# A nanobody against a Caulobacter lipocalin-like protein

The surface this nanobody covers is a stretch of β-strands bordered by loops on a lipocalin-like domain-containing protein from Caulobacter. It offers exposed hydrophobic side chains, a histidine, a cluster of charges and a loop rich in proline, arginine and alanine.

Target: MSARGAGRIIIMAASGNLTGIWQGLYHYPRARAPVGFTATLIESGAWLSGSIHETVQDEWGDWCEAFSTLLGKRAGQAVTFAKTYDGGNGWTHSVRYEGALSDDATEVEGRWSLPGNGSGKFLMIRPEGRRATILREAFERI

Starting nanobody: DVQLQASGGGSVQAGGSLRLSCVASQNVSDFYVMGWYRQVPGSQRERVALIWGGKIYYAGSVEGRFTISRDNAKNSIYLQMNNLKPEDSAVYYCRALYYDDYWGQGTQVTVSS

Predicted structure:
């Protein structure tokens, strides 16, 4: 039996798990259009894992798909993770993401950074309300 | 460089309606993300409604009561707020994401019971 604020647990515990599909974007200040991405997250305990898919231009200007693994953690509203490209398009570097989770657990906003290469902002969101909760619960049962 | 001007706030009794406007200095269809956030003192700002990639996302607390729309001819987006409740009282900010992240100055909405 939990004694740690049962009311807040109902909102966070019932719908606060970050497992699910998130739509995101990250941008470089002043120089480029933002890059959209889809993140599939799995949260277990304090750990985050998953994958990220994005469509990018490679060094030759050709459009290609980039896939990454996501590994990180969540502490309350603090969300941190590393995105590591899988090498399928020649990229294998890791990008650090640090953000804040919204009170309703549907939005993470913060900054990405790559030492020596810069930093920028990111935002990711997921569907709101009853529908998003239902999808997460179904996903976790499987 | 993008400028956003939010307006339309005011005081209204619970159950009433207000329409917020945000006028942009460029065509509103050019933005990757555009919409509305709100904040009460001492809290995180929260998403109210966004247009993202041709889809519209509402916070659960406003779905069915608020409608975001845009008018390209006026370079504007709107938030129609119906059936207002005291908990909707906040400063409302419009936001646009282009090459940078742009915010309007905000407009106060006060809903009295």
């Amino acid at each position: 039996m939990s004694a740690r604020g049962a009311g807040r647990i109902i909102i966070m515990a019932a719908s606060g798990n970050l497992t699910g599909i998130w739509q995101g974007l990250y941008h470089y200040p002043r120089a480029r259009a933002p890059v959209g991405f889809t993140a599939t997250l799995i949260e277990s305990g304090a750990w985050l894992s998953g994958s990220i898919h994005e469509t990018v231009q490679d060094e030759w200007g050709d459009w290609c798909e980039a896939f990454s693994t996501l590994l990180g953690k969540r502490a309350g509203q603090a969300v941190t993770f590393a995105k590591t490209y899988d090498g399928g398009n020649g990229w294998t570097h890791s990008v650090r993401y640090e953000g804040a989770l919204s009170d309703d657990a549907t939005e993470v906003e913060g900054r990405w950074s790559l030492p020596g290469n810069g930093s920028g902002k990111f935002l990711m969101i997921r569907p709101e309300g009853r529908r998003a909760t239902i999808l997460r619960e179904a996903f976790e049962r499987i | 460089d993008v400028q956003l001007q939010a307006s339309g706030g005011g005081s209204v009794q619970a159950g009433g309606s207000l329409r917020l406007s945000c006028v942009a200095s460029q065509n509103v269809s050019d933005f990757y993300v555009m919409g509305w956030y709100r904040q009460v003192p001492g809290s995180q700002r929260e998403r109210v409604a966004l247009i993202w990639g041709g889809k519209i996302y509402y916070a659960g607390s406003v779905e069915g009561r608020f409608t975001i729309s845009r008018d390209n001819a006026k370079n504007s987006i709107y938030l129609q707020m119906n059936n207002l409740k005291p908990e909707d009282s906040a400063v409302y900010y419009c936001r646009a994401l282009y090459y940078d992240d742009y915010w309007g100055q905000g407009t106060q909405v006060t809903v009295s019971s």

All structures and outcomes here are computed, with no measurement behind them. Each design makes replacements in the incumbent, the best binder so far, and is compared with it.

## The binding loops and their partners

How would you characterise the impact of p.Asp30Glu/p.Tyr57Asn/p.Tyr99Lys on the bound state? The modelled bound state is strongly destabilised. The binder shifts, and its position 99 in CDR3 trades target Arg32 and Ala33 for Pro29. Binder Asn57 still meets target Ile125, Glu30 finds no lasting partner, and the binder's Tyr32 and Trp52 lose packing, which may explain the cost.

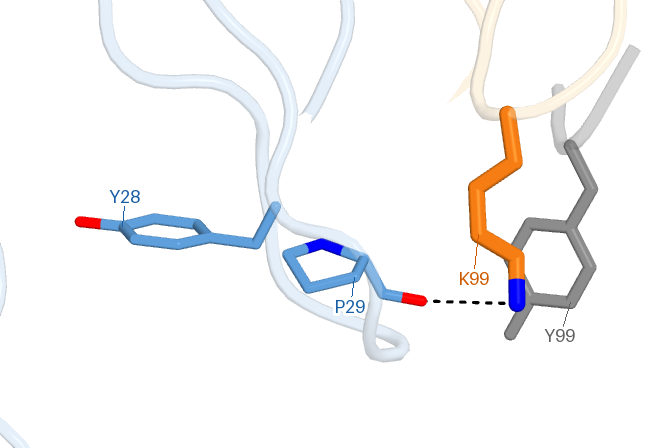
Binder p.Tyr99Lys is shown near target Tyr28 and Pro29, with the old side chain gray, the new one orange and target residues blue. Dashes in these pictures mark polar contacts in a single prediction; the text counts only contacts that most of the models share.

What does p.Tyr32Ile/p.Arg95Tyr/p.Asp100Asn do to complex formation? It is predicted to be strongly disfavoured. The binder gives up a ring lying against target Pro34 and an arginine paired with target Glu109. Either loss could matter, but no reliable bound structure emerges to show new contacts.

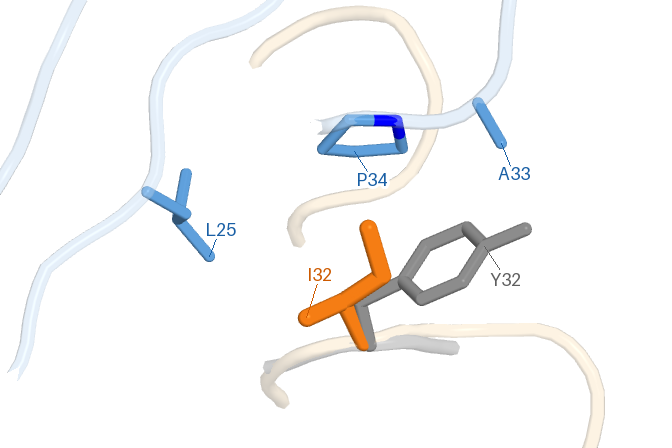
Binder p.Tyr32Ile is overlaid near target Leu25, Ala33 and Pro34.

Good or bad for binding: p.Tyr32Phe/p.Leu50Lys/p.Tyr98Ile? Very bad, by prediction. The binder cannot be placed with confidence. Phe32 keeps the ring that met target Pro34 but lacks its hydroxyl, Ile98 removes another ring nearby, and Lys50 may bring an unwelcome charge towards hydrophobic target Ile125.

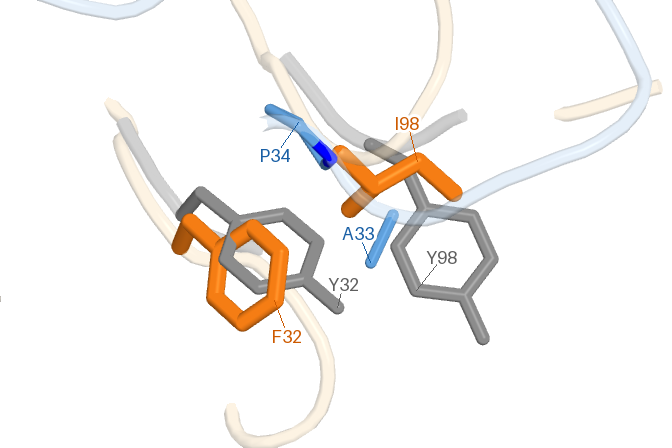
Binder p.Tyr32Phe/p.Tyr98Ile is overlaid near target Ala33 and Pro34.

Is p.Tyr32Leu/p.Tyr98Trp/p.Asp101Gly an improvement over the incumbent? No, it is a large predicted step backward. Glycine removes the salt bridge to target Lys121 and may loosen CDR3, while both side chains near target Pro34 change shape. The new arrangement is too uncertain to read.

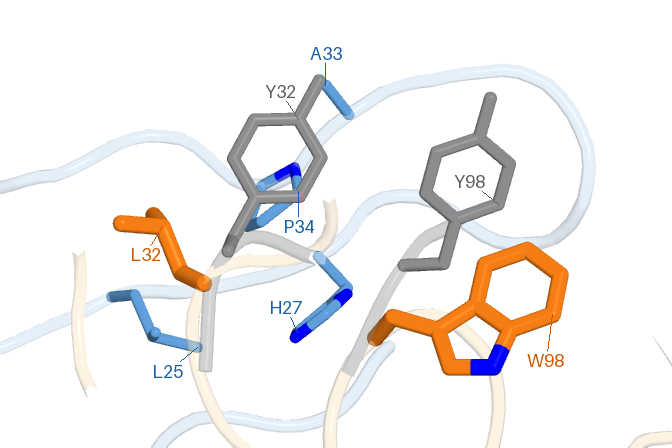
Binder p.Tyr32Leu/p.Tyr98Trp appears with target Leu25, His27, Ala33 and Pro34.

## The charged cluster and the CDR2 edge

Does p.Tyr57Ile/p.Arg95Thr/p.Asp100Glu weaken the interaction? Yes, the computed interaction weakens greatly. No dependable placement is found. Isoleucine could suit target Ile125, but short, neutral threonine cannot reproduce the salt bridge to target Glu109, making it a plausible cause.

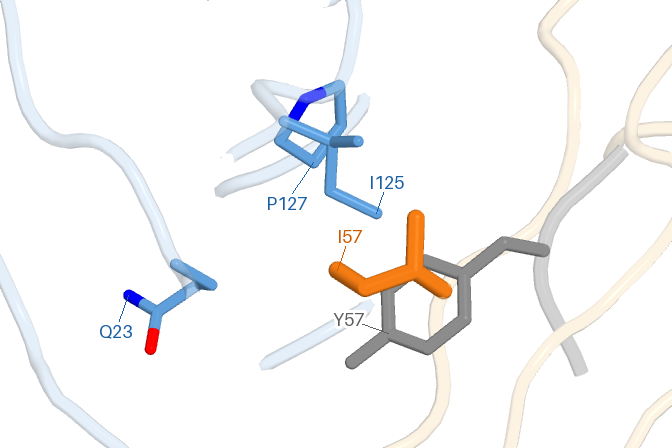
Binder p.Tyr57Ile appears with target Gln23, Ile125 and Pro127.

Would p.Tyr58Phe/p.Asp100Asn/p.Asp101Leu compromise the binder's hold? Yes, the hold is expected to loosen. Leu101 removes a negative charge near target Glu109, but turns the salt bridge with target Lys121 into simple packing. Binder Arg47 also loses its hydrogen bond to target Thr106, so the losses may outweigh the relief.

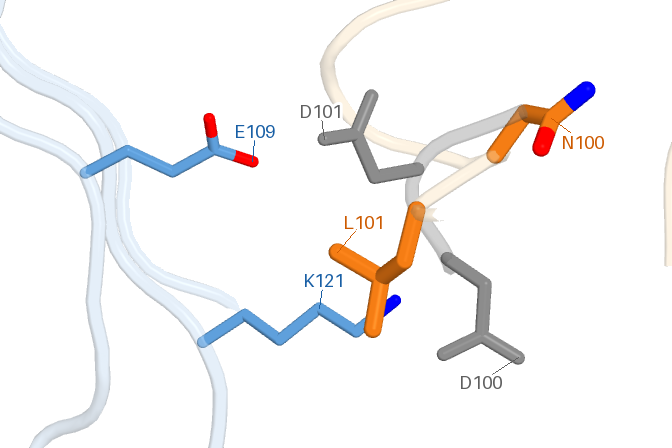
Binder p.Asp100Asn/p.Asp101Leu appears with target Glu109 and Lys121.

How does p.Tyr58Pro/p.Arg95His/p.Asp101Glu affect the bound state? It is greatly destabilised in the model. The binder sits differently: position 95 leaves target Glu109 and only grazes Ile134, while Glu101 pairs with target Arg130 instead of Lys121. The new salt bridge apparently cannot compensate for the original pairs.

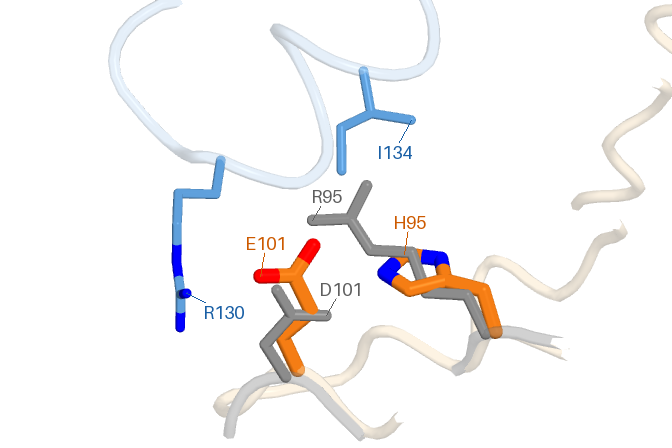
Binder p.Arg95His/p.Asp101Glu is overlaid near target Arg130 and Ile134.

How does complex formation respond to p.Leu50Ser/p.Ala59Arg/p.Tyr99Leu? It is predicted to be disfavoured. Binder Arg59 gains salt bridges to target Asp103 and Asp104. Position 99 leaves target Arg32 and Ala33 for Ala31 and a backbone hydrogen bond with His27. These mostly attractive contacts do not explain the decline.

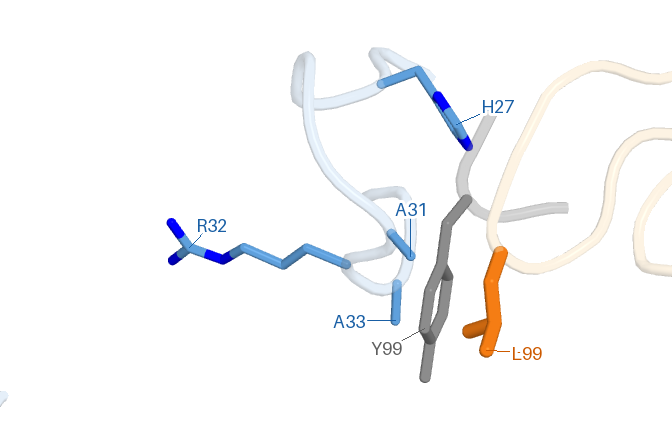
Binder p.Tyr99Leu appears with target His27, Ala31, Arg32 and Ala33.

## The histidine and the neighbouring loop

Good or bad for binding: p.Tyr32Phe/p.Tyr57Ser/p.Tyr58Ile? Bad, according to the prediction. Position 32 lets go of target Pro34, and the small Ser57 hardly reaches target Ile125. Binder Val33 gains packing against target Leu25, but this is probably too little in return.

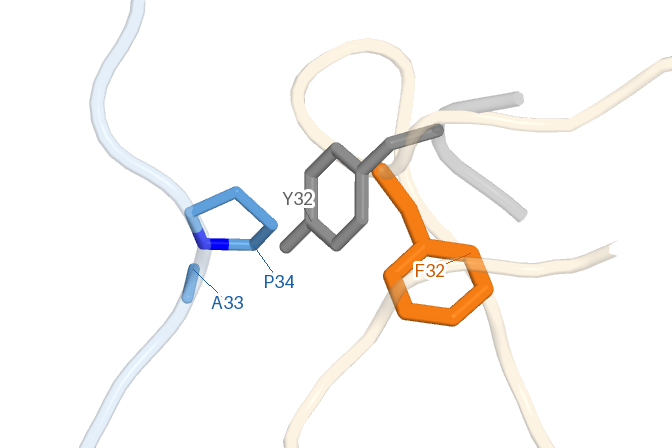
Binder p.Tyr32Phe appears with target Ala33 and Pro34.

Is p.Val33Thr/p.Tyr57Asn/p.Tyr98Ser an improvement over the incumbent? Yes, a predicted improvement, and it replaces the starting design as incumbent. Threonine resembles valine in shape but has a hydroxyl, and Thr33 now hydrogen-bonds to target His27. Ser98 rests against the same histidine, while Asn57 stays on target Ile125.

The binder shifts, bringing its Phe31 onto target Ala31 and Arg32, while its Tyr32 and Tyr37 release target Pro34 and Glu107, respectively. A closer fit around the histidine may drive the gain, though no replacement is isolated.

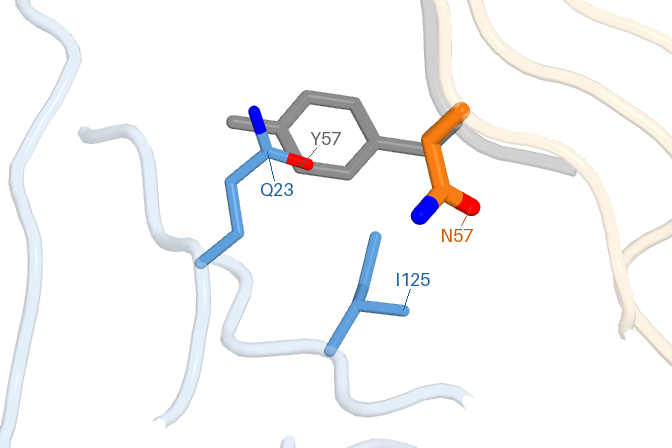
Binder p.Tyr57Asn is overlaid near target Gln23 and Ile125.

Does p.Asp30Glu/p.Phe31Leu/p.Tyr99Lys weaken the interaction? No, the predicted interaction tightens, and all three replacements join the incumbent. Leu31 keeps the packing against target Ala31 and Arg32, Lys99 keeps target Pro29 and Pro29's neighbour Arg30 but drops Ala31, and Glu30 remains peripheral. Binder Asp101 even loses its salt bridge to target Lys121, so the contacts leave the gain unexplained. Glu30, Asn57 and Lys99 fare poorly together in the first design, which suggests that their value depends on the surrounding residues.

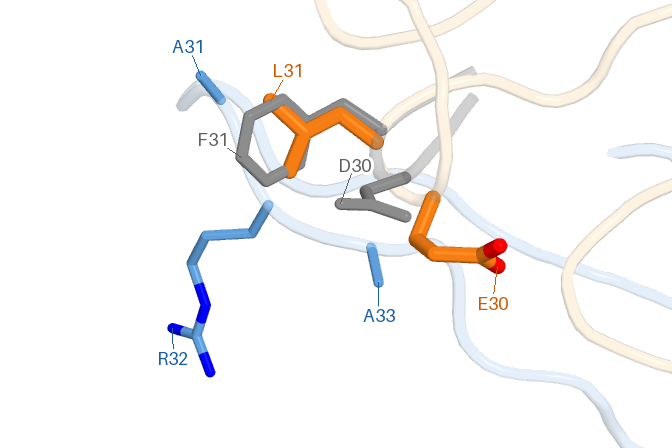
Binder p.Asp30Glu/p.Phe31Leu appears with target Ala31, Arg32 and Ala33.

Would p.Glu30Asp/p.Leu31Lys/p.Lys99Tyr compromise the hold? Yes, a weaker hold is expected. All three positions keep their partners, but Lys31 puts a positive charge beside target Arg32. That repulsion may contribute, as may binder Trp52 losing contact with target Gln23.

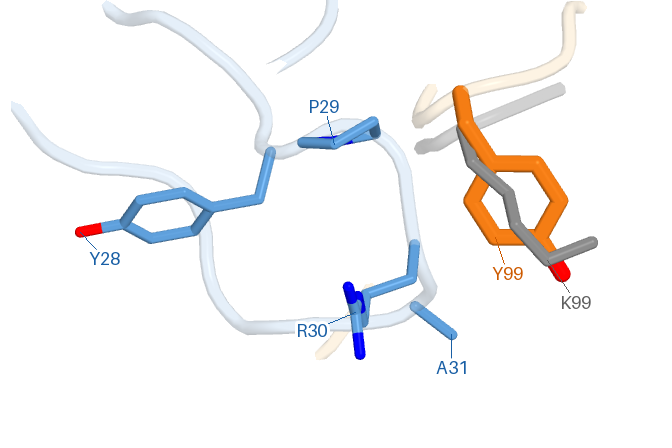
Binder p.Lys99Tyr appears with target Tyr28, Pro29, Arg30 and Ala31.

What is the impact of p.Glu30Met/p.Thr33Asn/p.Ser98Asp on the bound state? The computed bound state is severely destabilised. No trustworthy structure results. Asn33 may fail to copy threonine's fit against target Leu25 and His27, and Asp98 adds a charge near that histidine that could be costly to bury.

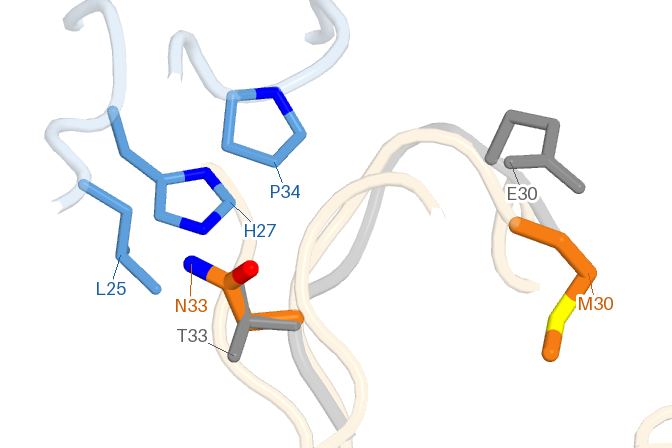
Binder p.Glu30Met/p.Thr33Asn is overlaid near target Leu25, His27 and Pro34.

What happens to complex formation with p.Glu30Asp/p.Ser98Asn/p.Lys99Tyr? It is predicted to be disfavoured. Asn98 meets target His27 more fully, and Tyr99 trades target Arg30 for Ser119, Gly120 and a hydrogen bond to Arg111. These contacts offer no clear reason, although both designs that restore binder Asp30 and Tyr99 fall behind.

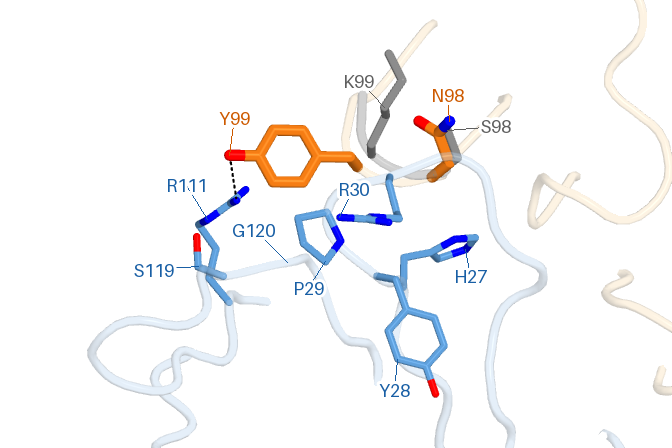
Binder p.Ser98Asn/p.Lys99Tyr appears with target His27, Pro29, Arg30, Arg111, Ser119 and Gly120.

Good or bad for binding: p.Tyr32Asn/p.Ser98Gly/p.Asp101Glu? Very bad in the model. The binder's position becomes uncertain. In the incumbent, positions 32 and 98 only brush target His27, so altered loop shape may matter more than lost contact. Glu101 also retains the negative charge that lies near target Glu109.

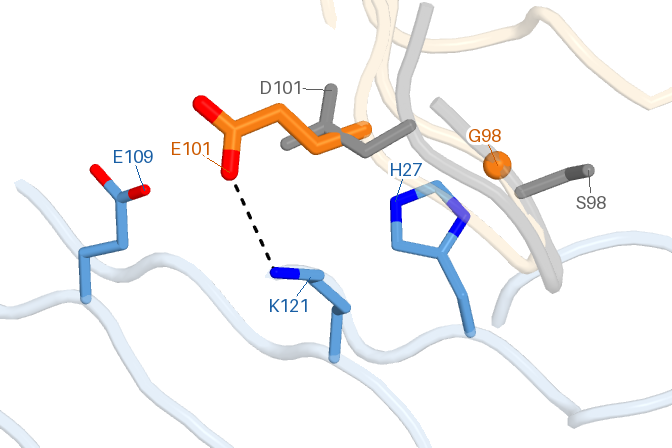
Binder p.Ser98Gly/p.Asp101Glu appears with target His27, Glu109 and Lys121.

## The strands beneath CDR2

Is p.Tyr32Ala/p.Trp52Phe/p.Ser98Gly an improvement over the incumbent? No, it is a major predicted step backward. Phe52 still covers target Gln23 and Leu25, but the binder shifts. Despite new hydrogen bonds elsewhere, its Thr33 loses the bond to target His27 and its Leu31 leaves the target loop, which may be the greater cost.

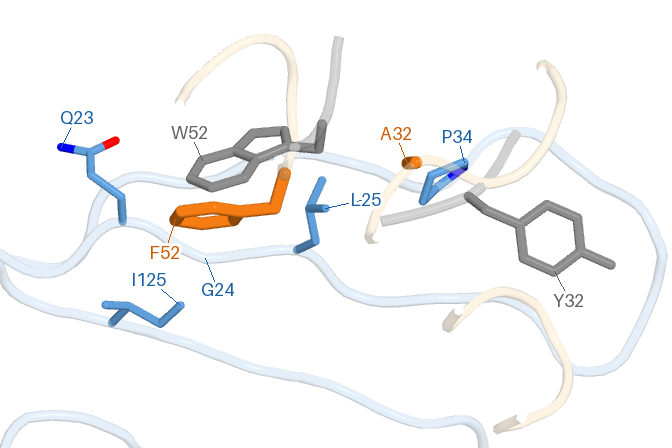
Binder p.Tyr32Ala/p.Trp52Phe is overlaid near target Gln23, Gly24, Leu25, Pro34 and Ile125.

Does p.Trp52Val/p.Asn57Thr/p.Arg95Lys weaken the interaction? Yes, it is predicted to weaken sharply. No convincing bound arrangement appears. Valine is probably too small to span target Gln23, Leu25 and Pro34 as tryptophan does, and lysine keeps arginine's charge but may pair less well with target Glu109.

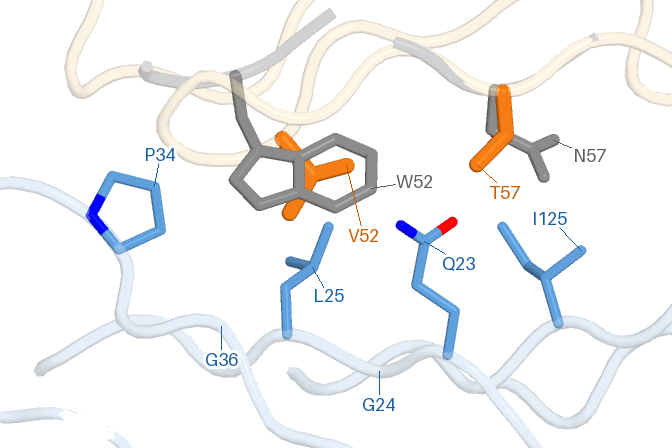
Binder p.Trp52Val/p.Asn57Thr is overlaid near target Gln23, Leu25, Pro34 and Ile125.

Would p.Trp52Arg/p.Ile56Thr/p.Ser98Asn compromise the hold? Yes, the expected hold is far weaker. The new contacts cannot be assigned reliably. Binder Ile56 has no steady partner to lose and Ser98 only a faint one, so suspicion falls on exchanging a broad ring for a flexible, charged side chain over target Leu25.

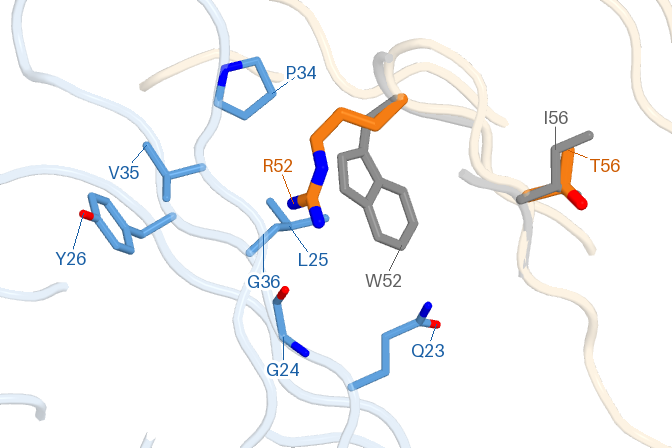
Binder p.Trp52Arg/p.Ile56Thr is overlaid near target Gln23, Gly24, Leu25 and Pro34.

## The whole interface

The best design by prediction carries p.Asp30Glu/p.Phe31Leu/p.Val33Thr/p.Tyr57Asn/p.Tyr98Ser/p.Tyr99Lys, and its interface is modelled with moderate confidence.

Final nanobody: DVQLQASGGGSVQAGGSLRLSCVASQNVSELYTMGWYRQVPGSQRERVALIWGGKINYAGSVEGRFTISRDNAKNSIYLQMNNLKPEDSAVYYCRALSKDDYWGQGTQVTVSS

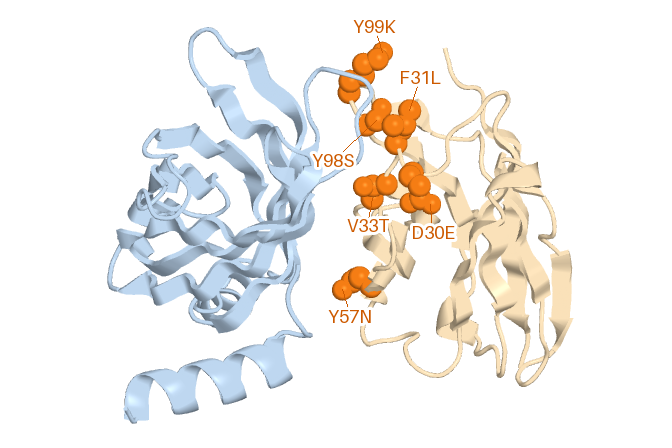
The final complex shows the target in pale blue and the binder in pale orange, with side chains that differ from the start as orange spheres.

The predictions favour a binder that covers the hydrophobic strands and engages the adjoining loop. They point to a broad aromatic ring at binder position 52 over target Gln23, Leu25 and Pro34, and a small hydrogen-bonding side chain at 33 beside target His27, accompanied by serine at 98. Binder Leu31 and Lys99 lay aliphatic chains along the target loop, and Asn57 suffices at target Ile125. Binder Leu97, never varied, contacts target His27, Lys121 and Leu123, while binder Arg47, also untested, and Arg95 pair with target Glu107 and Glu109.

Because replacements come in groups, these assignments remain inferences. Still, every design replacing binder Tyr32, Trp52, Arg95 or Asp101 is predicted to bind worse. The predictions favour keeping those residues, avoiding new charges against the hydrophobic strands or a positive charge at binder position 31, and preserving the overall fit in preference to simply adding contacts.